# Designing a minibinder for a Bhargavaea antitoxin

The target, an antitoxin of the RelE/RelB toxin-antitoxin system from Bhargavaea: MGIEVMETIYQKIADRIQRMIPEKWSSVYLYAEKWAGYDTVYFYYYPENDNKALLHYEITEQFQVDSTEFEHLEDELRDTIMLLYEKQMRLEAELWTGMTFILKSTGEFRIEYGYQDLSLLGPVEKRRLWKEKHSIN

The starting 75-residue minibinder: MTEKLSKEAAKALLLTTALDGAAAAKDGGTLTIDYRRDSNGNLKITITLDGDDFNFEVEVVFDDDDATVTIKKKR

Predicted complex (target, then binder):
């Protein structure tokens, strides 16, 4: 039952994201990148009824949240995404280098996988291009 | 093309489609998987390959008894 295991992991990703956001929100755009010797995970979210996205690093700056709990959720989110990668590797799937996870407050979600070599671009340029692709303000 | 399949056959199709799509996207493209609910509350899973040389969309809607599969090619 490979597809059901994948769905369970996607739901865990969504759960961690929503627990990190301390306000009502409408959508989340998560970026994950993985290749030899490198991984990164971050997300932007849109507060409900707002057209300007907030970077998840800014949550602890703008809200009083339990910093220990927030850090644990960040670690669990990263670990869950790495578990996804591991499960796909065990299925002998071709392995992505970049992933976008888009979550709506309705619980609907979309995953976009990319397979291109990302090692030749700097992280600032990669974030800029990714935000432009998804029209993130 | 639209067909009805058992839920188990549709799940197997989704897995095979995702694996084949990833292999094709490795040569150039993006693999997308959508999880949605339709107006009746039925789960709809759509796998889309948007590749340089090969494109497809496979949509599966699970109802109480069966799954309805719709397959489209895109250019």

The binder's second strand pairs with the target strand running from Glu108 to Tyr113. Its first helix lies against target Ile3 and Glu4 and the loop residues Ala93, Glu94 and Tyr115. All structures and binding effects here come from calculation, not experiment. Each variant is made from, and compared with, the best design so far, called the working design. Mutations are always in the binder.

## Variant 1: D64E

Binder Asp64 sits in a loop with no steady target contact. In what direction, if any, would D64E move binding?

Prediction: Neither way; it stays about level. Glu64 also makes no steady contact, so the longer acid probably changes little.

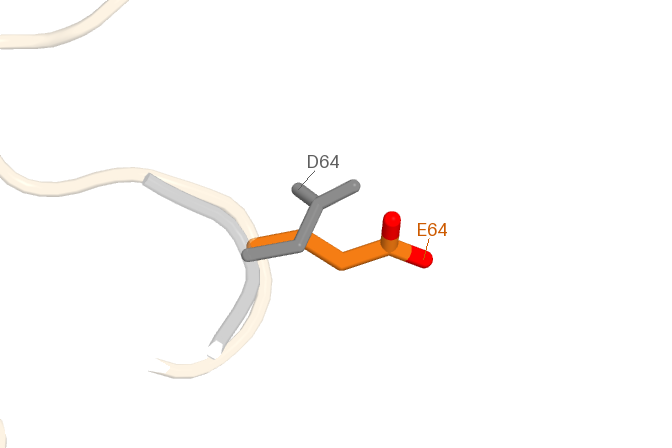
D64E, with no target residue near enough to draw; close-ups show old side chains in gray, new ones in orange and target residues in blue. Dashes in these pictures mark polar contacts in a single prediction; only those that persist from model to model count as bonds in the text.

## Variant 2: K11V, T32V, I33Q

Helix residue Lys11 packs on target Ile3 and forms a salt bridge with Glu4. On the strand, Thr32 touches target Arg110 and Glu112, while Ile33 pairs with target Ile111 through the backbone. Would these mutations leave the binder binding any differently?

Prediction: Yes, far more weakly. Val11 keeps only the Ile3 contact, while Val32 and Gln33 keep their partners. The lost salt bridge or a polar residue in a possibly buried spot could be responsible.

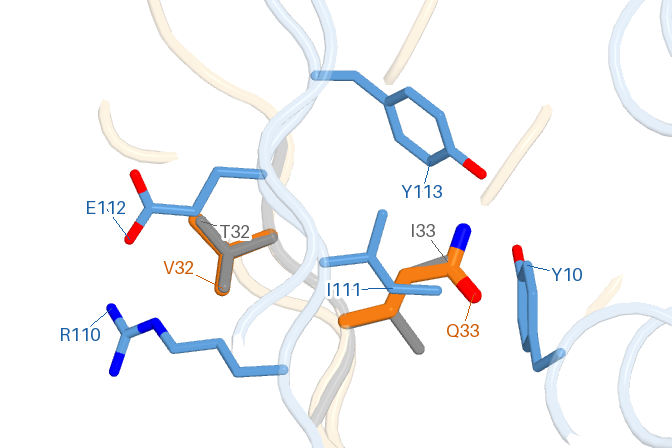
I33Q and T32V beside target Tyr10 and Arg110 through Tyr113.

## Variant 3: L19K, A25E

On the helix, Leu19 rests on target Ala93, and Ala25 on target Tyr115. Does this variant bind less or more avidly than the working design?

Prediction: Less avidly. Lys19 hydrogen-bonds to the backbone of target Leu91 and touches Glu92 and Ala93; Glu25 still meets Tyr115. Burying charge against nonpolar surfaces may cost more than the new bond repays.

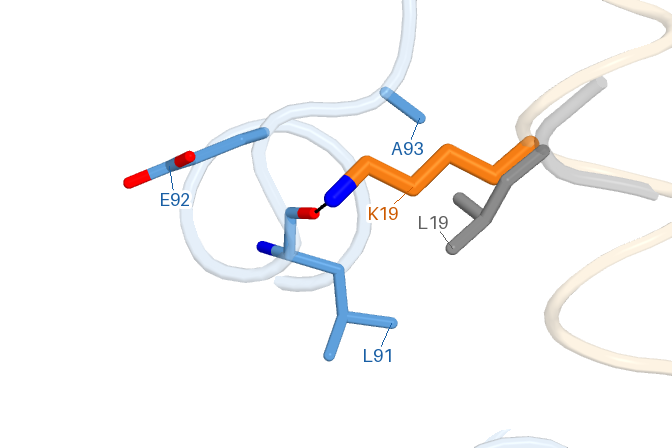
L19K with target Leu91, Glu92 and Ala93.

## Variant 4: L31F

Strand residue Leu31 packs on target Tyr113 and pairs with its backbone. What does L31F do to affinity?

Prediction: It reduces it greatly. Phe31 keeps both interactions, so the contacts offer little explanation. The rigid ring may fit poorly in a space that suits leucine.

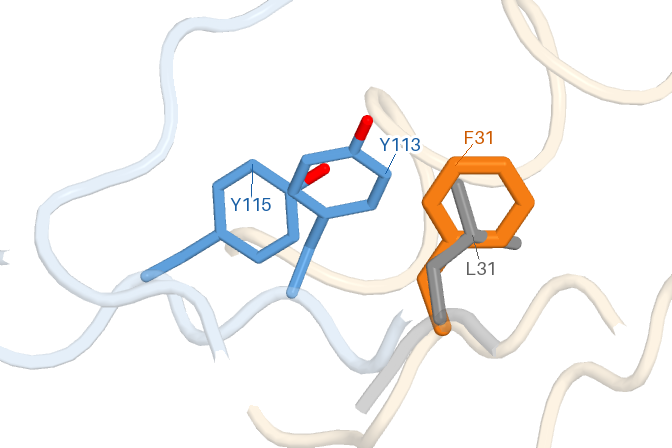
L31F next to target Tyr113 and Tyr115.

## Variant 5: L14F, I33V

Helix residue Leu14 touches target Ile3, and Ile33 makes the backbone link to target Ile111. Is this pair of mutations bad news for binding?

Prediction: Yes, binding suffers badly. The complex cannot be placed with confidence, so no new contacts can be read. Enlarging one hydrophobic residue while shrinking another may disturb how the binder's helix sits on its sheet.

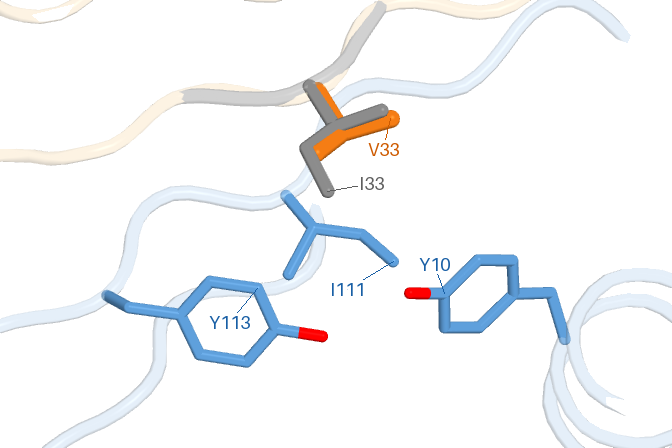
I33V with target Tyr10, Ile111 and Tyr113.

## Variant 6: G29I, Y35K

On the strand, Gly29 grazes target Tyr113, Tyr115 and Gln116. Tyr35 nestles among target Glu7, Tyr10, Phe109 and Ile111, pairing with the Phe109 backbone. Which way, if any, would these mutations move binding?

Prediction: Downward. Ile29 remains marginal, and several helix contacts shift. Lys35 gains a salt bridge with target Glu7 but loses Tyr10 and Ile111, suggesting that this hollow prefers a ring to a charge, though G29I may contribute.

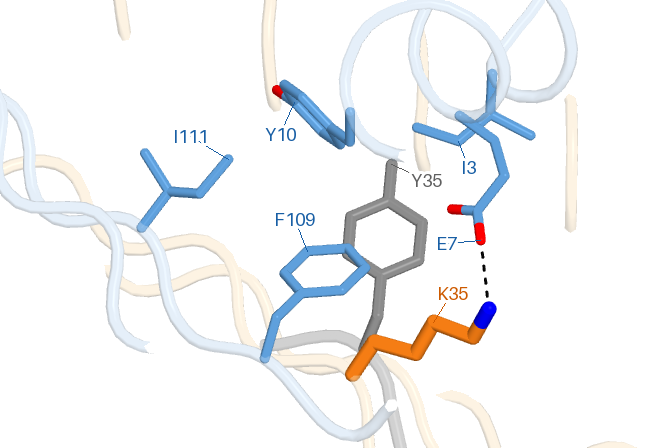
Y35K among target Ile3, Glu7, Tyr10, Phe109 and Ile111.

## Variant 7: L15G, L31A, R36I

Helix residue Leu15 brushes target Gly2 and Leu91. Leu31 lies on target Tyr113, and strand residue Arg36 on target Glu108. Would this variant bind differently from the working design?

Prediction: Yes, much more weakly. Gly15 has no steady contact, Ala31 keeps only its backbone bond, and Ile36 still touches Glu108. Lost leucine packing and a helix loosened by glycine are both plausible causes.

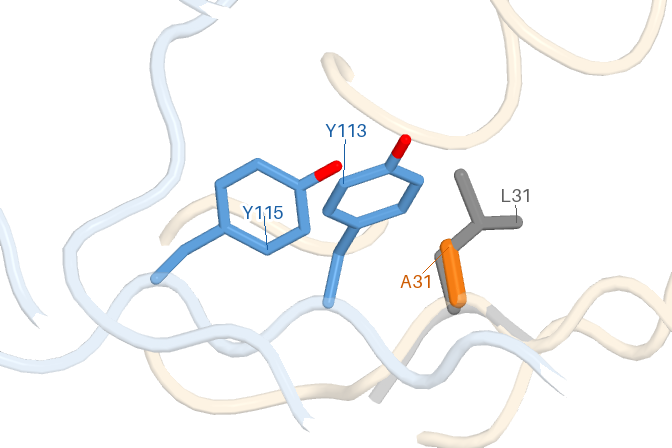
L31A beside target Tyr113 and Tyr115.

## Variant 8: R36T, R37S

At the strand's end, Arg36 packs on target Glu108, and the Arg37 backbone hydrogen-bonds to it. Is binding less or more avid with both arginines replaced?

Prediction: More avid, and this becomes the working design. Thr36 and Ser37 keep the same contacts. Threonine suits strands, and removing positive charge near target Arg110 may help.

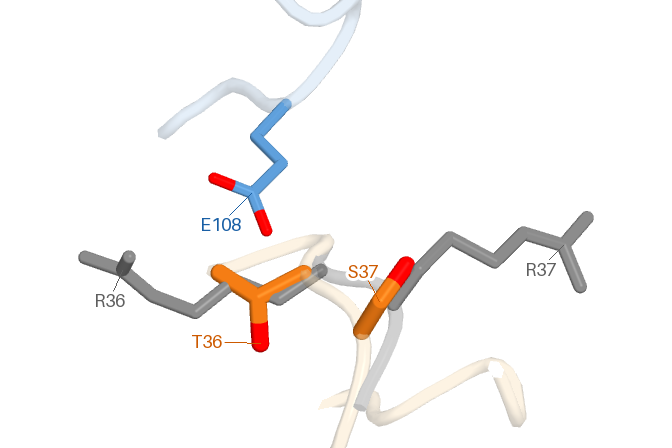
R36T and R37S with target Glu108.

## Variant 9: T36R, S37R, S39A

Thr36 and Ser37 both meet target Glu108, while loop residue Ser39 has no steady contact. What do these mutations do to affinity?

Prediction: They reduce it. The Glu108 contacts persist and Ala39 stays clear of the target, but Arg36 lies close to target Arg110. Repulsion between the two is a likely cause.

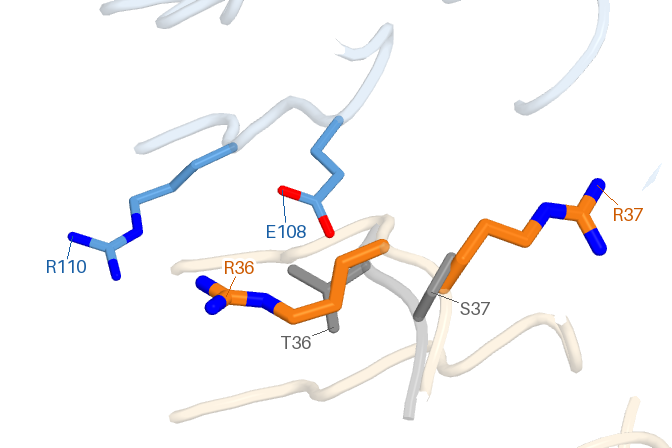
T36R and S37R near target Glu108 and Arg110.

## Variant 10: K11R

Lys11 touches target Ile3 and pairs its charge with target Glu4. Is K11R bad news for binding?

Prediction: No, binding rises, and the working design takes Arg11. It packs on target Ile3, gains a backbone bond with it, and forms a salt bridge with Glu7 instead. Binder Leu15 now settles against target Met1 through Ile3. Arginine's reach may improve the fit in this particular design.

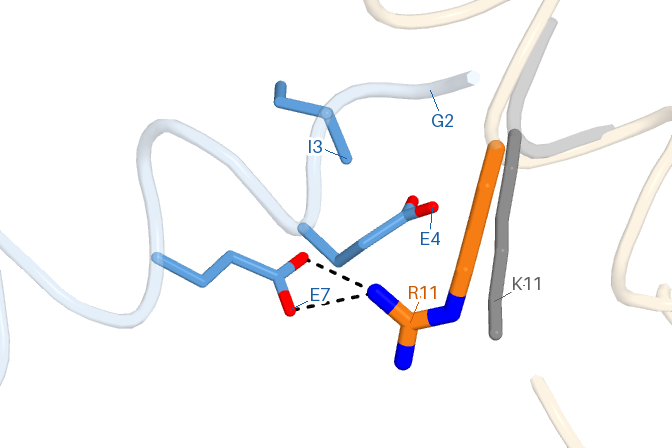
K11R with target Gly2, Ile3, Glu4 and Glu7.

## Variant 11: A18Y, T30E, I45T

Helix residue Ala18 has no steady target contact. Thr30 grazes target Glu112 and Tyr113, and Ile45, on the third strand, grazes target Glu7. In what direction, if any, would binding move?

Prediction: Upward, so all three enter the working design. Tyr18 packs on target Met6, Gln88 and Ala93 and hydrogen-bonds to Gln88. Glu30 forms a salt bridge with target Lys133, despite lying near the like-charged Glu112. Thr45 makes no steady contact, and Arg11 now pairs with target Glu4. Filling empty space with tyrosine is an attractive explanation, but no mutation is tested alone.

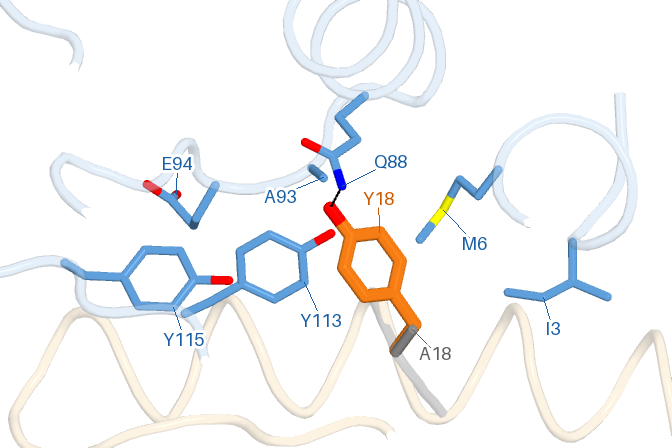
A18Y amid target residues including Met6, Gln88, Ala93 and Tyr113.

## Variant 12: T32V, D52P

Thr32 now packs only on target Arg110, and loop residue Asp52 has no steady contact. Would these mutations change binding?

Prediction: No, essentially not. Val32 adds target Glu112, and Pro52 stays off the interface. Valine's shape resembles threonine's, which may explain the tolerance.

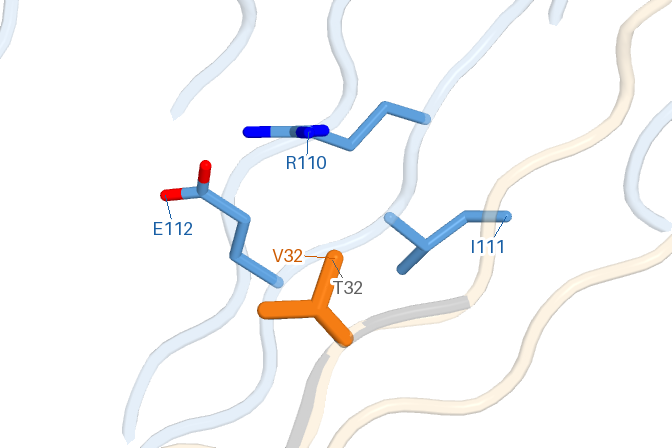
T32V over target Arg110, Ile111 and Glu112.

## Variant 13: S37R, N55A

Ser37 bonds to target Glu108 through its backbone; Asn55, on the fourth strand, has no steady contact. Does this variant bind less or more avidly?

Prediction: About equally. Arg37 keeps the bond, and Ala55 gains no contact. This suggests that position 36 mattered more than 37 in variants 8 and 9.

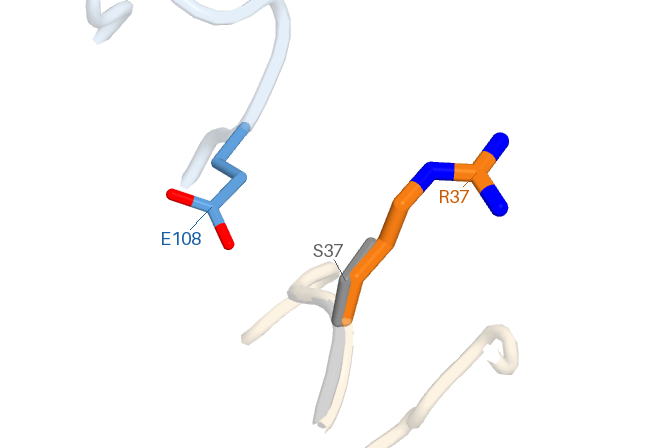
S37R beside target Glu108.

## Variant 14: R11K, T32V, D63L

Arg11 touches target Ile3 and forms a salt bridge with Glu4. Thr32 lies on target Arg110, and loop residue Asp63 has no steady contact. What happens to affinity?

Prediction: It is left about the same. Lys11 keeps arginine's contacts, Val32 adds target Glu112, and Leu63 stays clear. Arginine's earlier advantage may depend on its surroundings, since either base now reaches Glu4.

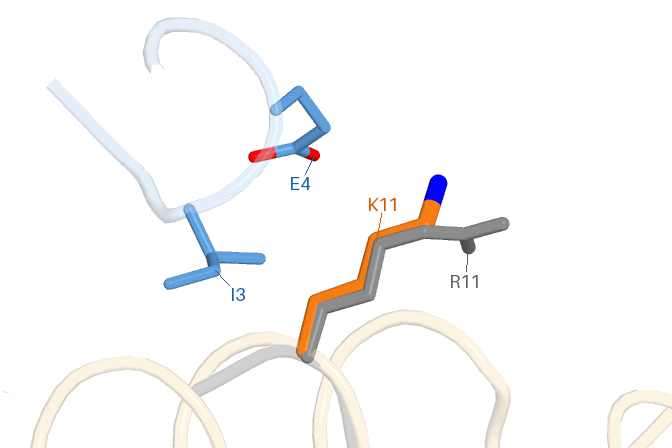
R11K with target Ile3 and Glu4.

## Variant 15: T32V

Thr32 rests against target Arg110. Is T32V, on its own, bad news for binding?

Prediction: No, it is neutral. Val32 touches both Arg110 and Glu112, so the hydroxyl appears dispensable. The large loss in variant 2 therefore probably came from K11V, I33Q or both.

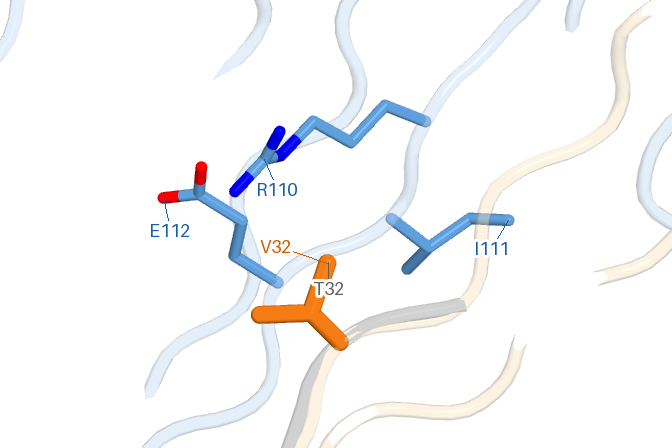
T32V against target Arg110, Ile111 and Glu112.

## Variant 16: L31D

Leu31 still packs on target Tyr113 and pairs with its backbone. Which way, if any, would L31D move binding?

Prediction: Downward. Asp31 keeps those contacts and adds packing and a hydrogen bond with target Tyr115. Stripping water from its charge probably costs too much. Together with the phenylalanine and alanine variants, this suggests a need for a medium-sized hydrophobic side chain.

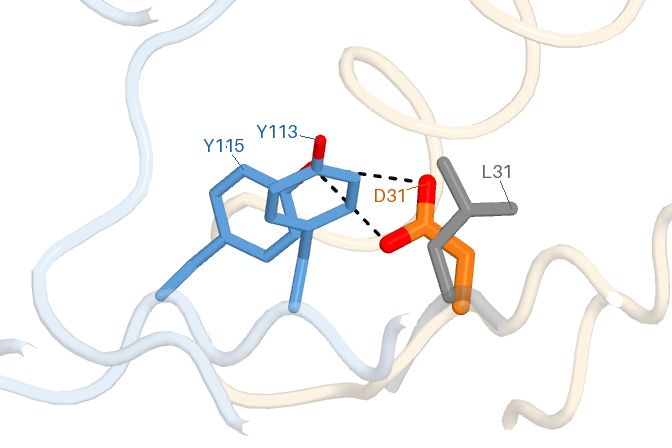
L31D beside target Tyr113 and Tyr115.

## The final design

The best design overall is variant 11: MTEKLSKEAARALLLTTYLDGAAAAKDGGELTIDYTSDSNGNLKTTITLDGDDFNFEVEVVFDDDDATVTIKKKR

It carries K11R, A18Y, T30E, R36T, R37S and I45T. It is predicted to bind far better than the starting design, and its interface is modelled with confidence.

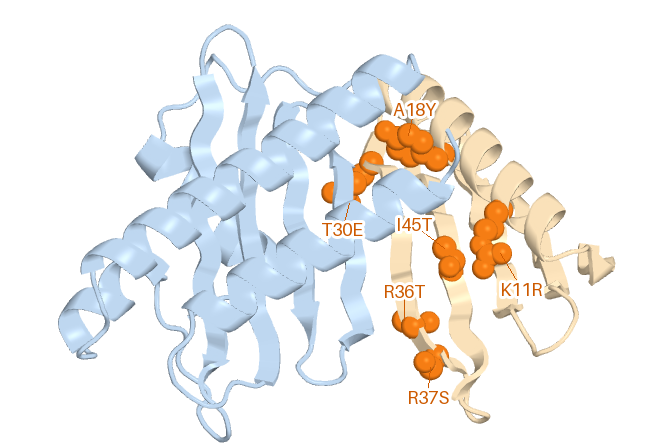
The final complex, with the target pale blue, the binder pale orange and side chains that differ from the start as orange spheres.

## What this target wants

The predictions favor a binder strand whose backbone pairs at positions 31, 33 and 35 with target Tyr113, Ile111 and Phe109. Leucine at 31 has the clearest support. Ile33 and the aromatic Tyr35 also seem worth keeping, although they change only alongside other residues. Position 32 accepts threonine or valine. Facing target Arg110, the best design keeps the Asp34 salt bridge and an uncharged Thr36, while position 37 works through its backbone and tolerates serine or arginine.

On the helix, the predictions favor a base at 11 near target Glu4 and Glu7, leucines at 15 and 19 against target Leu91 and Ala93, and small alanines against target Tyr115. Tyr18, reaching target Gln88, and the strand's Glu30, reaching target Lys133, are favored as part of a group.

The changes to avoid, on these predictions, are a ring or an acid at 31, arginine at 36, and probably charges in place of nonpolar or aromatic packing, even when they add a hydrogen bond or salt bridge.